Target, a ribbon-helix-helix domain-containing protein from Rhodobacterales: MTQVPPVPAGRPVKHSLSLRGHRTSVSLEAEFWTAFRALAARRNLALNALAAQIDVRRGDVGLASAIRVAVLADLLDRVEDAGSSDRPPSPVEDFGTDR

Starting nanobody: EVQLVESGGGLVQAGDSLRLSCTASGRKILYSTIAWFRQAPGKEREFVSVIFLIYGNPDYADSVRGRFSISADSAKNTVYLQMNSLKPEDTAVYYCAVERNFFGFGPIFGREYGHWGQGTQVTVSS

Predicted complex (target, then binder):
């Protein structure tokens, strides 16, 4: 049995993406690949479809950088949405409680 | 609950310039897509310009490319449309629209945008 250690944090990992009929290699840190796949899932998009939408929008920004920025922007947006209340968050506040 | 308010419209002569503003309230627009559309009397609403604020990347309808310029001031939560070399054909109500989500068909289609301003009238006399 071979155990493969996880890729160290901060080290880029190269994967291929298909963008409107051609392949492009992208290197992102493992944490960013995880977040990028999660973003696609939250938006009900295939990963290549999300990549294509970023590609159309990015202009001169490099594709890897555009993906990292898209991931960060989504997370910051989600933090802002969660913080729209002026009360501290509570795990039981918004649910019917089991008591 | 984003609200959009357009301003800067008016009556001008052909060849003049105008700058429209679209100010958002209720939410920062920093990572949104903002577009201008226009509708002349008796015509379908048409795409004018878009800016993908996340990257600062603008695009334009062919009819305005080279004459109009879209920009943003994130600190003021405001997008601008600088309209130069105005023509009578540019006469329309101008609307700004915002969308936070990714598009199904693309940014030139008004149905992709979830929030709209009420519009500002631009009239260009010959």
């Amino acid at each position: 049995m071979t155990q493969v250690p996880p890729v160290p944090a901060g080290r880029p990992v190269k994967h291929s993406l298909s963008l409107r009929g051609h392949r492009t290699s992208v290197s992102l840190e493992a944490e960013f690949w995880t977040a990028f796949r999660a973003l696609a899932a939250r938006r009900n998009l295939a990963l290549n479809a999300l990549a294509a939408q970023i590609d159309v929008r990015r202009g001169d920004v490099g594709l890897a950088s555009a993906i990292r920025v898209a991931v960060l922007a989504d997370l910051l947006d989600r933090v802002e949405d969660a913080g729209s209340s002026d009360r501290p968050p509570s795990p039981v506040e918004d649910f019917g409680t089991d008591r | 609950e984003v609200q959009l308010v357009e301003s800067g419209g008016g009556l001008v002569q052909a060849g003049d310039s105008l700058r429209l503003s679209c100010t958002a309230s209720g939410r920062k627009i920093l990572y949104s897509t903002i577009a201008w559309f226009r509708q002349a009397p008796g015509k379908e609403r048409e795409f004018v310009s878009v800016i993908f604020l996340i990257y600062g990347n603008p695009d334009y309808a062919d009819s305005v490319r080279g004459r109009f310029s879209i920009s943003a001031d994130s600190a003021k939560n405001t997008v601008y449309l600088q309209m130069n070399s105005l023509k009578p054909e540019d006469t329309a109500v101008y609307y700004c629209a915002v969308e936070r989500n990714f598009f199904g068909f693309g940014p030139i289609f008004g149905r992709e945008y979830g929030h709209w301003g009420q519009g500002t009238q631009v009239t260009v006399s010959s």

The site is mostly helical. It offers nonpolar side chains such as L50, V69 and A73, basic R43 and R57, and acidic D77 and E80. The nanobody initially reaches it with all three binding loops, CDR1 to CDR3. Numbering runs sequentially along each chain, without an antibody scheme.

Every structure and outcome here is computed, and none is measured. Each candidate is compared with the reference, the best design so far.

## Positions 52 and 56

Problem: What does F52->Y + G56->N do in the binder's CDR2?

Solution: The candidate ranks better and becomes the reference. Y52 lies against target R57 as phenylalanine did, while N56 makes no lasting contact. Elsewhere, binder T33 gains a hydrogen bond to target R57, and the binder's K28 backbone gains one to target E80. The benefit may therefore be indirect, and neither swap can claim it alone.

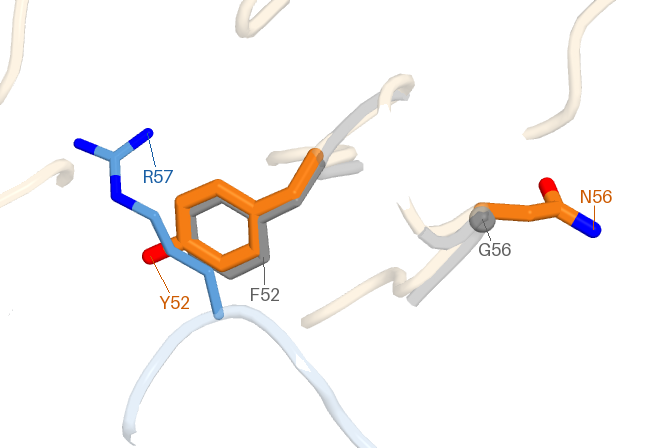
F52->Y + G56->N beside target R57, with old side chains gray, new ones orange and target residues blue. Each close-up shows one of several predicted models, with close polar atoms joined by dashes; the text counts only contacts that most of the models share.

## Positions 31 and 105

Problem: How do two threonines, Y31->T + F105->T, fare?

Solution: They rank worse. Binder T31 still touches target A73 and adds a hydrogen bond to D77, but lacks the ring's contact with L76. Binder R27 also loses its salt bridges to target D77 and D81, so the new bond may be poor compensation. Position 105 has no stable contact either way.

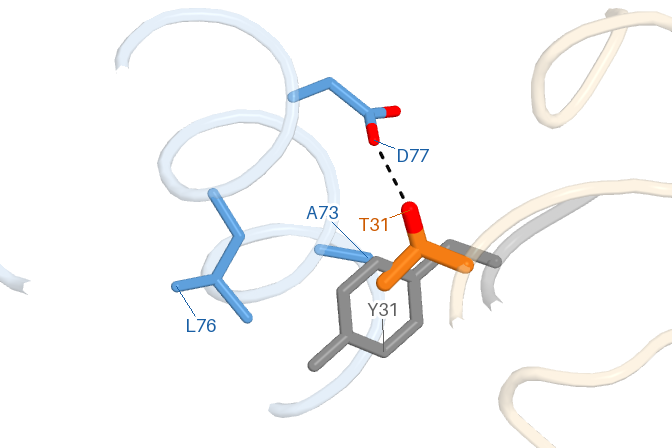
Y31->T with target A73, L76 and D77.

## Positions 101 and 103

Problem: What comes of N101->D + F103->L in CDR3?

Solution: A worse ranking. Binder D101 forms a salt bridge with target R43, but the pose moves. L103 rests on target R43 and L50, giving up the phenylalanine's contact with R57 and backbone hydrogen bond to Q53. Those losses may outweigh the new charge pair.

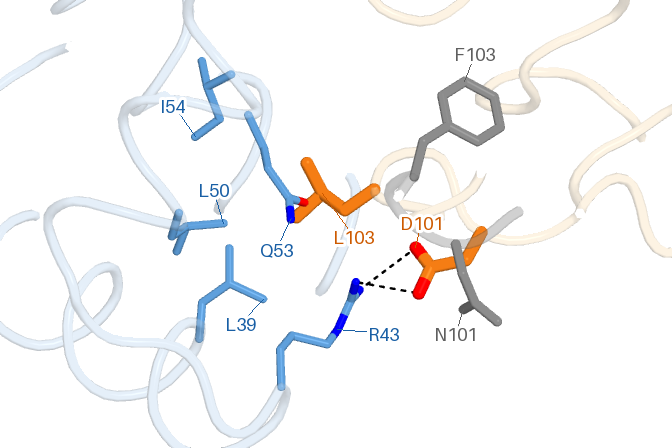
F103->L + N101->D near target R43, L50 and Q53, with the old binder overlaid on the new pose.

## Positions 101 and 102

Problem: And N101->D + F102->P?

Solution: This pair also ranks worse. Binder F102 was nestled among target R43, L45, L50, Q53, I54 and R57, and proline holds none of them. D101 again pairs with target R43 in an altered pose, but removing such a well-embedded ring is probably costly.

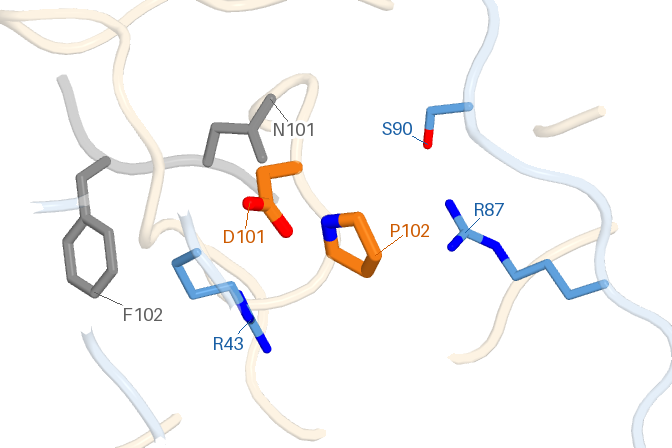
F102->P + N101->D near target R43, R87 and S90, with the old binder overlaid on the new pose.

## Positions 28 and 105

Problem: What happens with K28->S + F105->T?

Solution: The design ranks worse. The backbone hydrogen bond from binder position 28 to target E80 disappears, and T105 only grazes target R57. As the pose shifts, binder F102 leaves target R43 and R57, which may explain part of the decline.

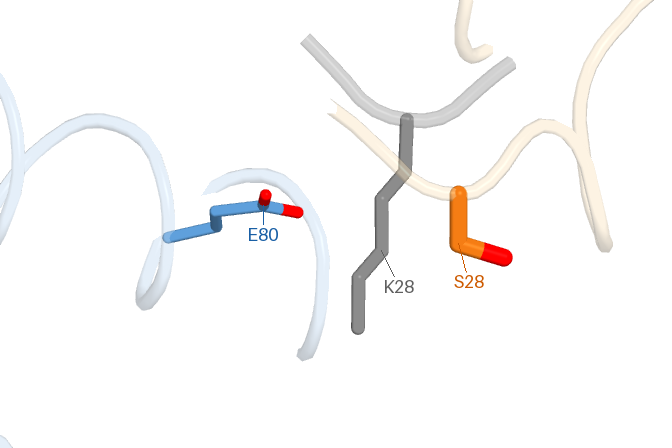
K28->S beside target E80.

## Positions 52 and 102

Problem: Where does Y52->W + F102->P leave the design?

Solution: It ranks worse than the reference. Binder W52 keeps the aromatic contact with target R57, while P102 trades the phenylalanine's broad packing for a backbone hydrogen bond to that arginine. In the new pose, binder F103 reaches target I54 and A70, apparently without making up the difference.

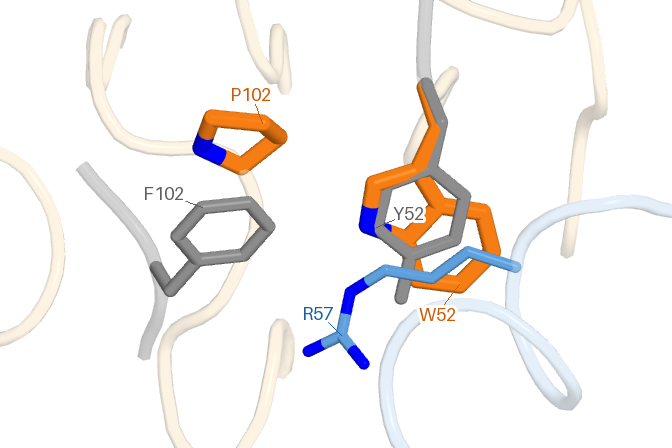
F102->P + Y52->W near target R57, with the old binder overlaid on the new pose.

## Positions 101, 102 and 103

Problem: What does the triple swap N101->D + F102->P + F103->L do?

Solution: It ranks better, and all three swaps carry forward into the new reference. The pose shifts and CDR3 takes a different grip. D101 forms a salt bridge with target R43, L103 settles on target A73 and D74, and P102 merely brushes target D77. Binder F105 now reaches target L50, which F102 used to cover.

Binder E99 and the G104 backbone engage target R57, although binder R27 loses its salt bridges. Since D101 ranks worse with either partner swap alone, proline and leucine seem to work together, perhaps by reshaping the loop.

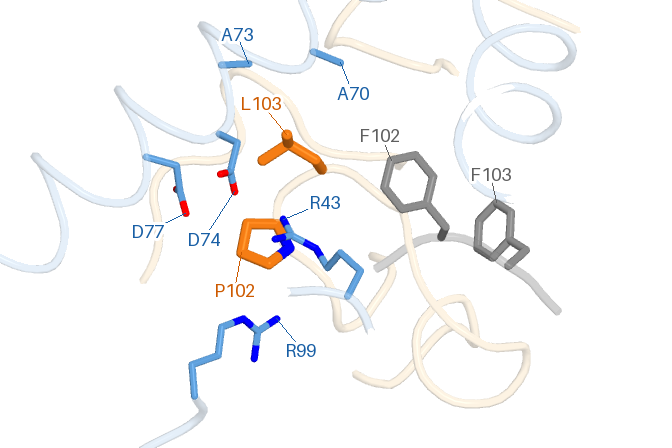
F102->P + F103->L near target R43, A73, D74 and D77, with the old binder overlaid on the new pose.

## Positions 106 and 111

Problem: How does CDR3 respond to G106->I + R111->Q?

Solution: The candidate ranks far worse. Binder Q111 removes a positive charge near target R57, which should be welcome. However, I106 leans on that arginine and loses glycine's backbone hydrogen bond to target Q53. The pose moves and binder E99's salt bridge breaks, suggesting that the loop has little room here.

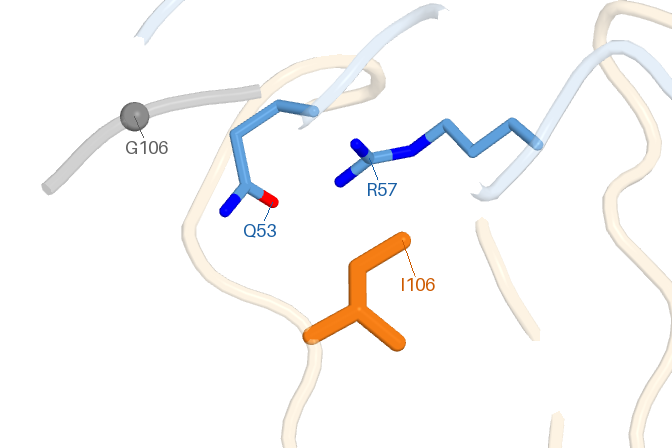
G106->I near target Q53 and R57, with the old binder overlaid on the new pose.

## Positions 26, 31 and 106

Problem: What about G26->P + Y31->N + G106->A?

Solution: Together they rank far worse. In CDR1, P26 has no lasting target contact and N31 still meets target A73. Even with little alanine at binder position 106, the bond to target Q53 is gone and the pose changes. Glycine may permit a backbone shape that other residues resist.

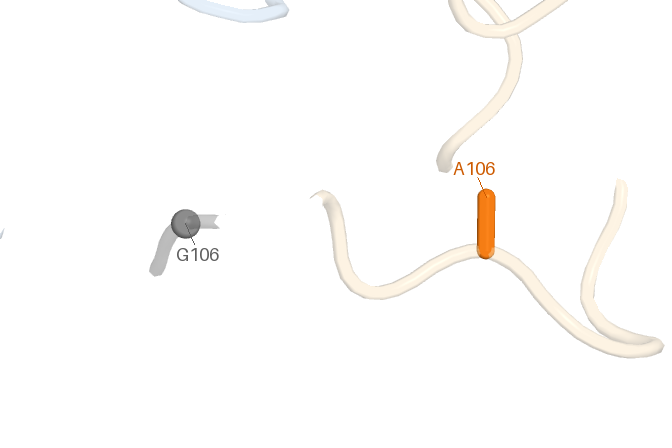
G106->A, with the old binder overlaid on the new pose and no target residue near enough to draw.

## Positions 31, 55 and 111

Problem: What is the effect of Y31->N + Y55->F + R111->Y?

Solution: The ranking is far worse. Binder F55 keeps the ring's packing but has no hydroxyl to bond with the backbone of target A66. N31 stays on target A73, and Y111 finds no steady partner. The missing hydrogen bond is a plausible cause, though the contacts change little for so large a drop.

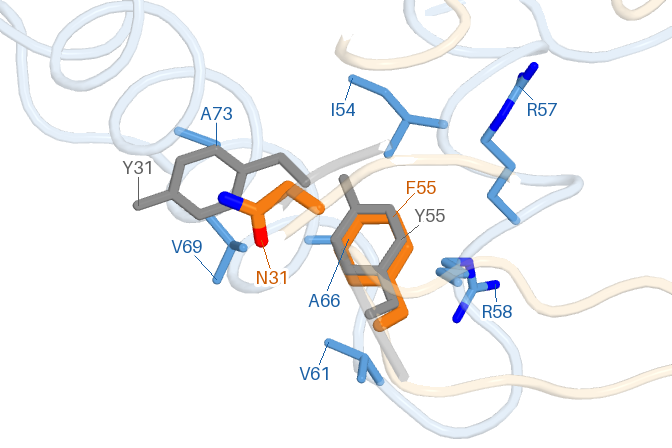
Y55->F + Y31->N with target R57, V61, A66, V69 and A73.

## Positions 54, 106 and 111

Problem: How does I54->Y + G106->Q + R111->K compare?

Solution: It ranks far worse. The binder's bulkier Y54 touches target V69 and A73, where isoleucine touched A70 and A73. Q106 loses the bond to target Q53, and K111 has no stable contact. The pose moves and binder F105 also leaves target A70, so crowding in either loop could be responsible.

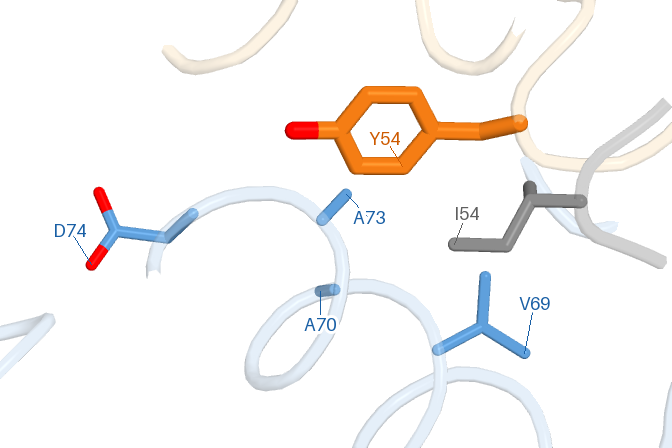
I54->Y with target V69, A70, A73 and D74.

## Positions 52, 104 and 106

Problem: What do the small changes Y52->F + G104->A + G106->S add up to?

Solution: A candidate that ranks far worse. Binder F52 and A104 preserve their contacts with target R57, but S106 lets go of target Q53. In the shifted pose, binder L103 leaves target A73 and D74. Salt bridges from binder R27 and R100 to the acidic patch around target D77 appear, yet do not rescue it.

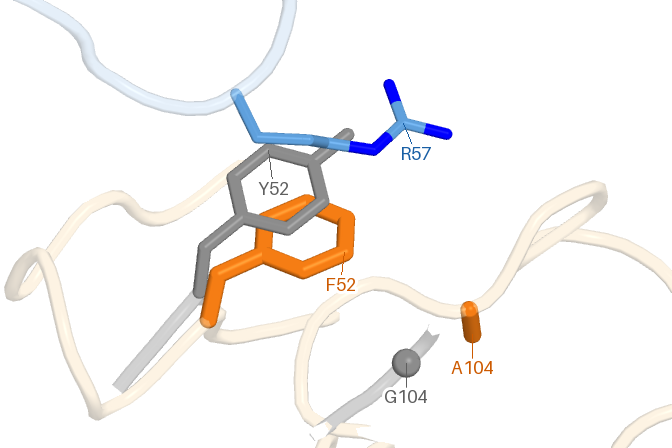
G104->A + Y52->F beside target R57.

## Positions 33, 52 and 55

Problem: What follows from T33->I + Y52->A + Y55->N?

Solution: The design ranks far worse. No reliable pose emerges, so its contacts cannot be read. In the reference, binder T33 only skims target R57, whereas both tyrosines press against it and Y55 extends to target V61, A66 and V69. Losing those rings probably removes much of the support.

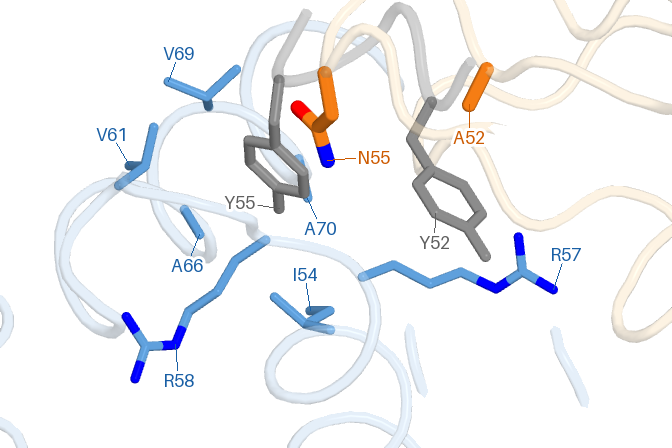
Y55->N + Y52->A near target R57, V61, A66 and V69.

## Positions 106 and 107

Problem: How do the neighbours G106->W + P107->E perform?

Solution: They rank far worse. Binder W106 rests on target R57, and E107 forms a salt bridge with it, where proline only lightly touched target R43, N44 and L45. But the pose changes, losing the bond to target Q53 and binder E99's salt bridge. The attractive new contacts seem to come at the expense of the loop's fit.

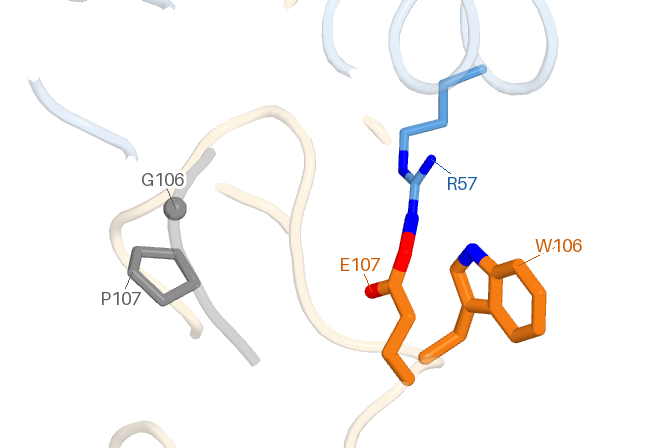
P107->E + G106->W near target R57, with the old binder overlaid on the new pose.

## Positions 106, 107 and 111

Problem: What does G106->D + P107->W + R111->T bring?

Solution: This too ranks far worse. Binder W107 gains packing on target A49 and Q53, while D106 and T111 make no lasting contact. The pose shifts and binder F105 slips off target I54 and A70, again consistent with a loop that depends on G106.

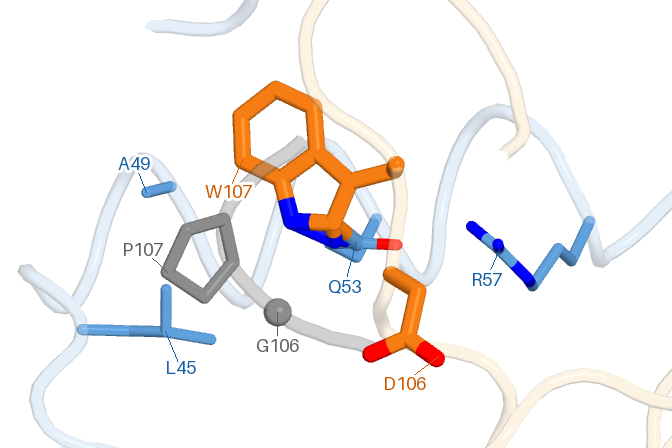
P107->W + G106->D near target L45, A49, Q53 and R57, with the old binder overlaid on the new pose.

## Positions 28, 105 and 111

Problem: Where does K28->S + F105->P + R111->G land?

Solution: It ranks far worse. Binder S28 replaces a salt bridge to target E80 with a backbone hydrogen bond, and G111 has no steady partner. P105 gives up the ring's packing on target L50, Q53, I54 and A70, and the pose moves. Vacating this largely nonpolar patch is a likely cost.

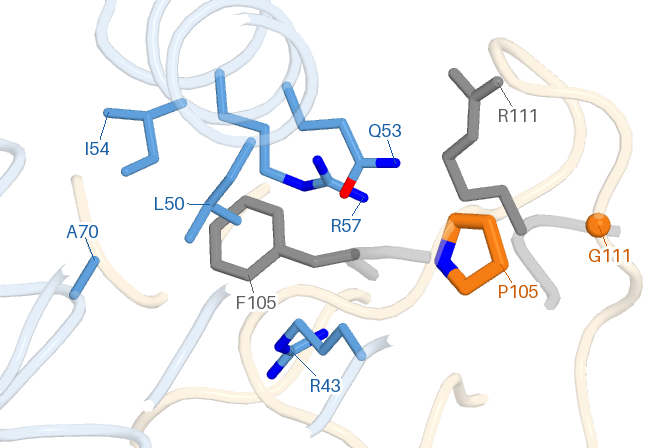
F105->P + R111->G near target L50, Q53, I54, R57 and A70.

## Positions 101 and 111

Problem: What happens with D101->T + R111->S?

Solution: The pair ranks far worse. Neutral binder T101 cannot form a salt bridge with target R43 and scarcely reaches it. S111 removes the like charge near target R57, but any relief appears too small to offset the lost attraction.

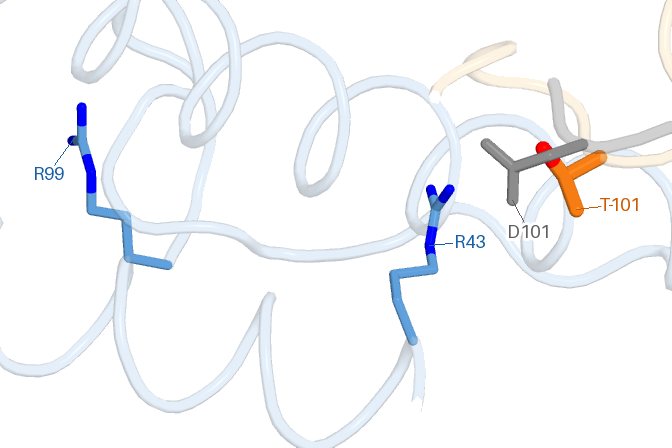
D101->T near target R43 and R99.

## Positions 31, 55 and 57

Problem: How does the binder take Y31->K + Y55->H + N57->V?

Solution: It ranks far worse, and its pose is too uncertain to interpret. The swaps replace the residues that covered target A73, bonded to the backbone of target A66 and bonded to the backbone of target R57, respectively. Any of these could matter.

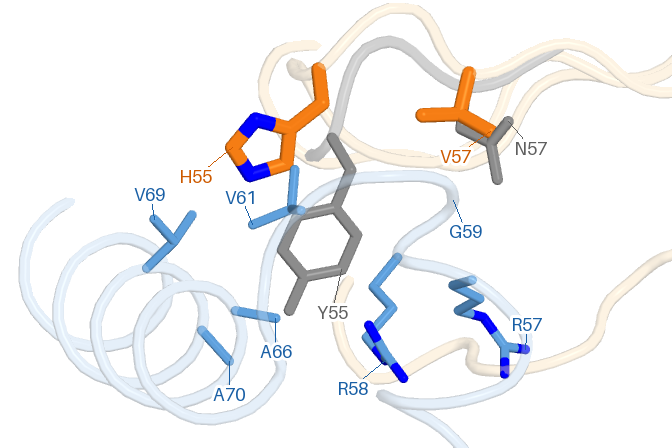
Y55->H + N57->V near target R57, V61, A66 and V69, with the candidate overlaid on the reference pose.

## What this target wants

The best design carries F52->Y + G56->N + N101->D + F102->P + F103->L. It ranks far better than the start and has a confidently predicted interface.

Final nanobody: EVQLVESGGGLVQAGDSLRLSCTASGRKILYSTIAWFRQAPGKEREFVSVIYLIYNNPDYADSVRGRFSISADSAKNTVYLQMNSLKPEDTAVYYCAVERDPLGFGPIFGREYGHWGQGTQVTVSS

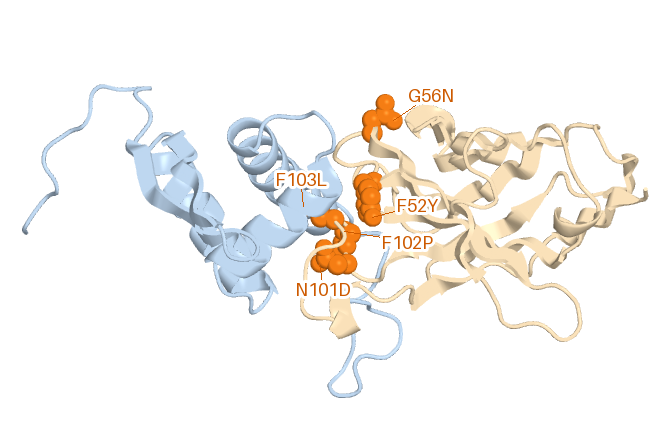
The final complex, with the target pale blue, the binder pale orange and side chains that differ from the start as orange spheres.

The predictions favor a binder that surrounds target R57 with aromatic Y52 and Y55, acidic E99, and hydrogen bonds from N57 and the G104 backbone. Binder Y55 also supplies a hydroxyl to the backbone of target A66. Binder Y31, I54, L103 and F105 provide hydrophobic cover from target L50 to A73. Opposite charges complete the fit, with binder D101 at target R43 and binder K28 at target E80.

In CDR3, the predictions favor keeping D101, P102 and L103 together, with glycine at 106. Every candidate replacing that glycine loses the bond to target Q53 and ranks far worse, although each carries other swaps too. They also argue against stripping the rings from binder Y55 or F105, or adding a salt bridge at the cost of the loop's fit. Removing binder R111 looks sensible from charge alone, but no combination tried supports it.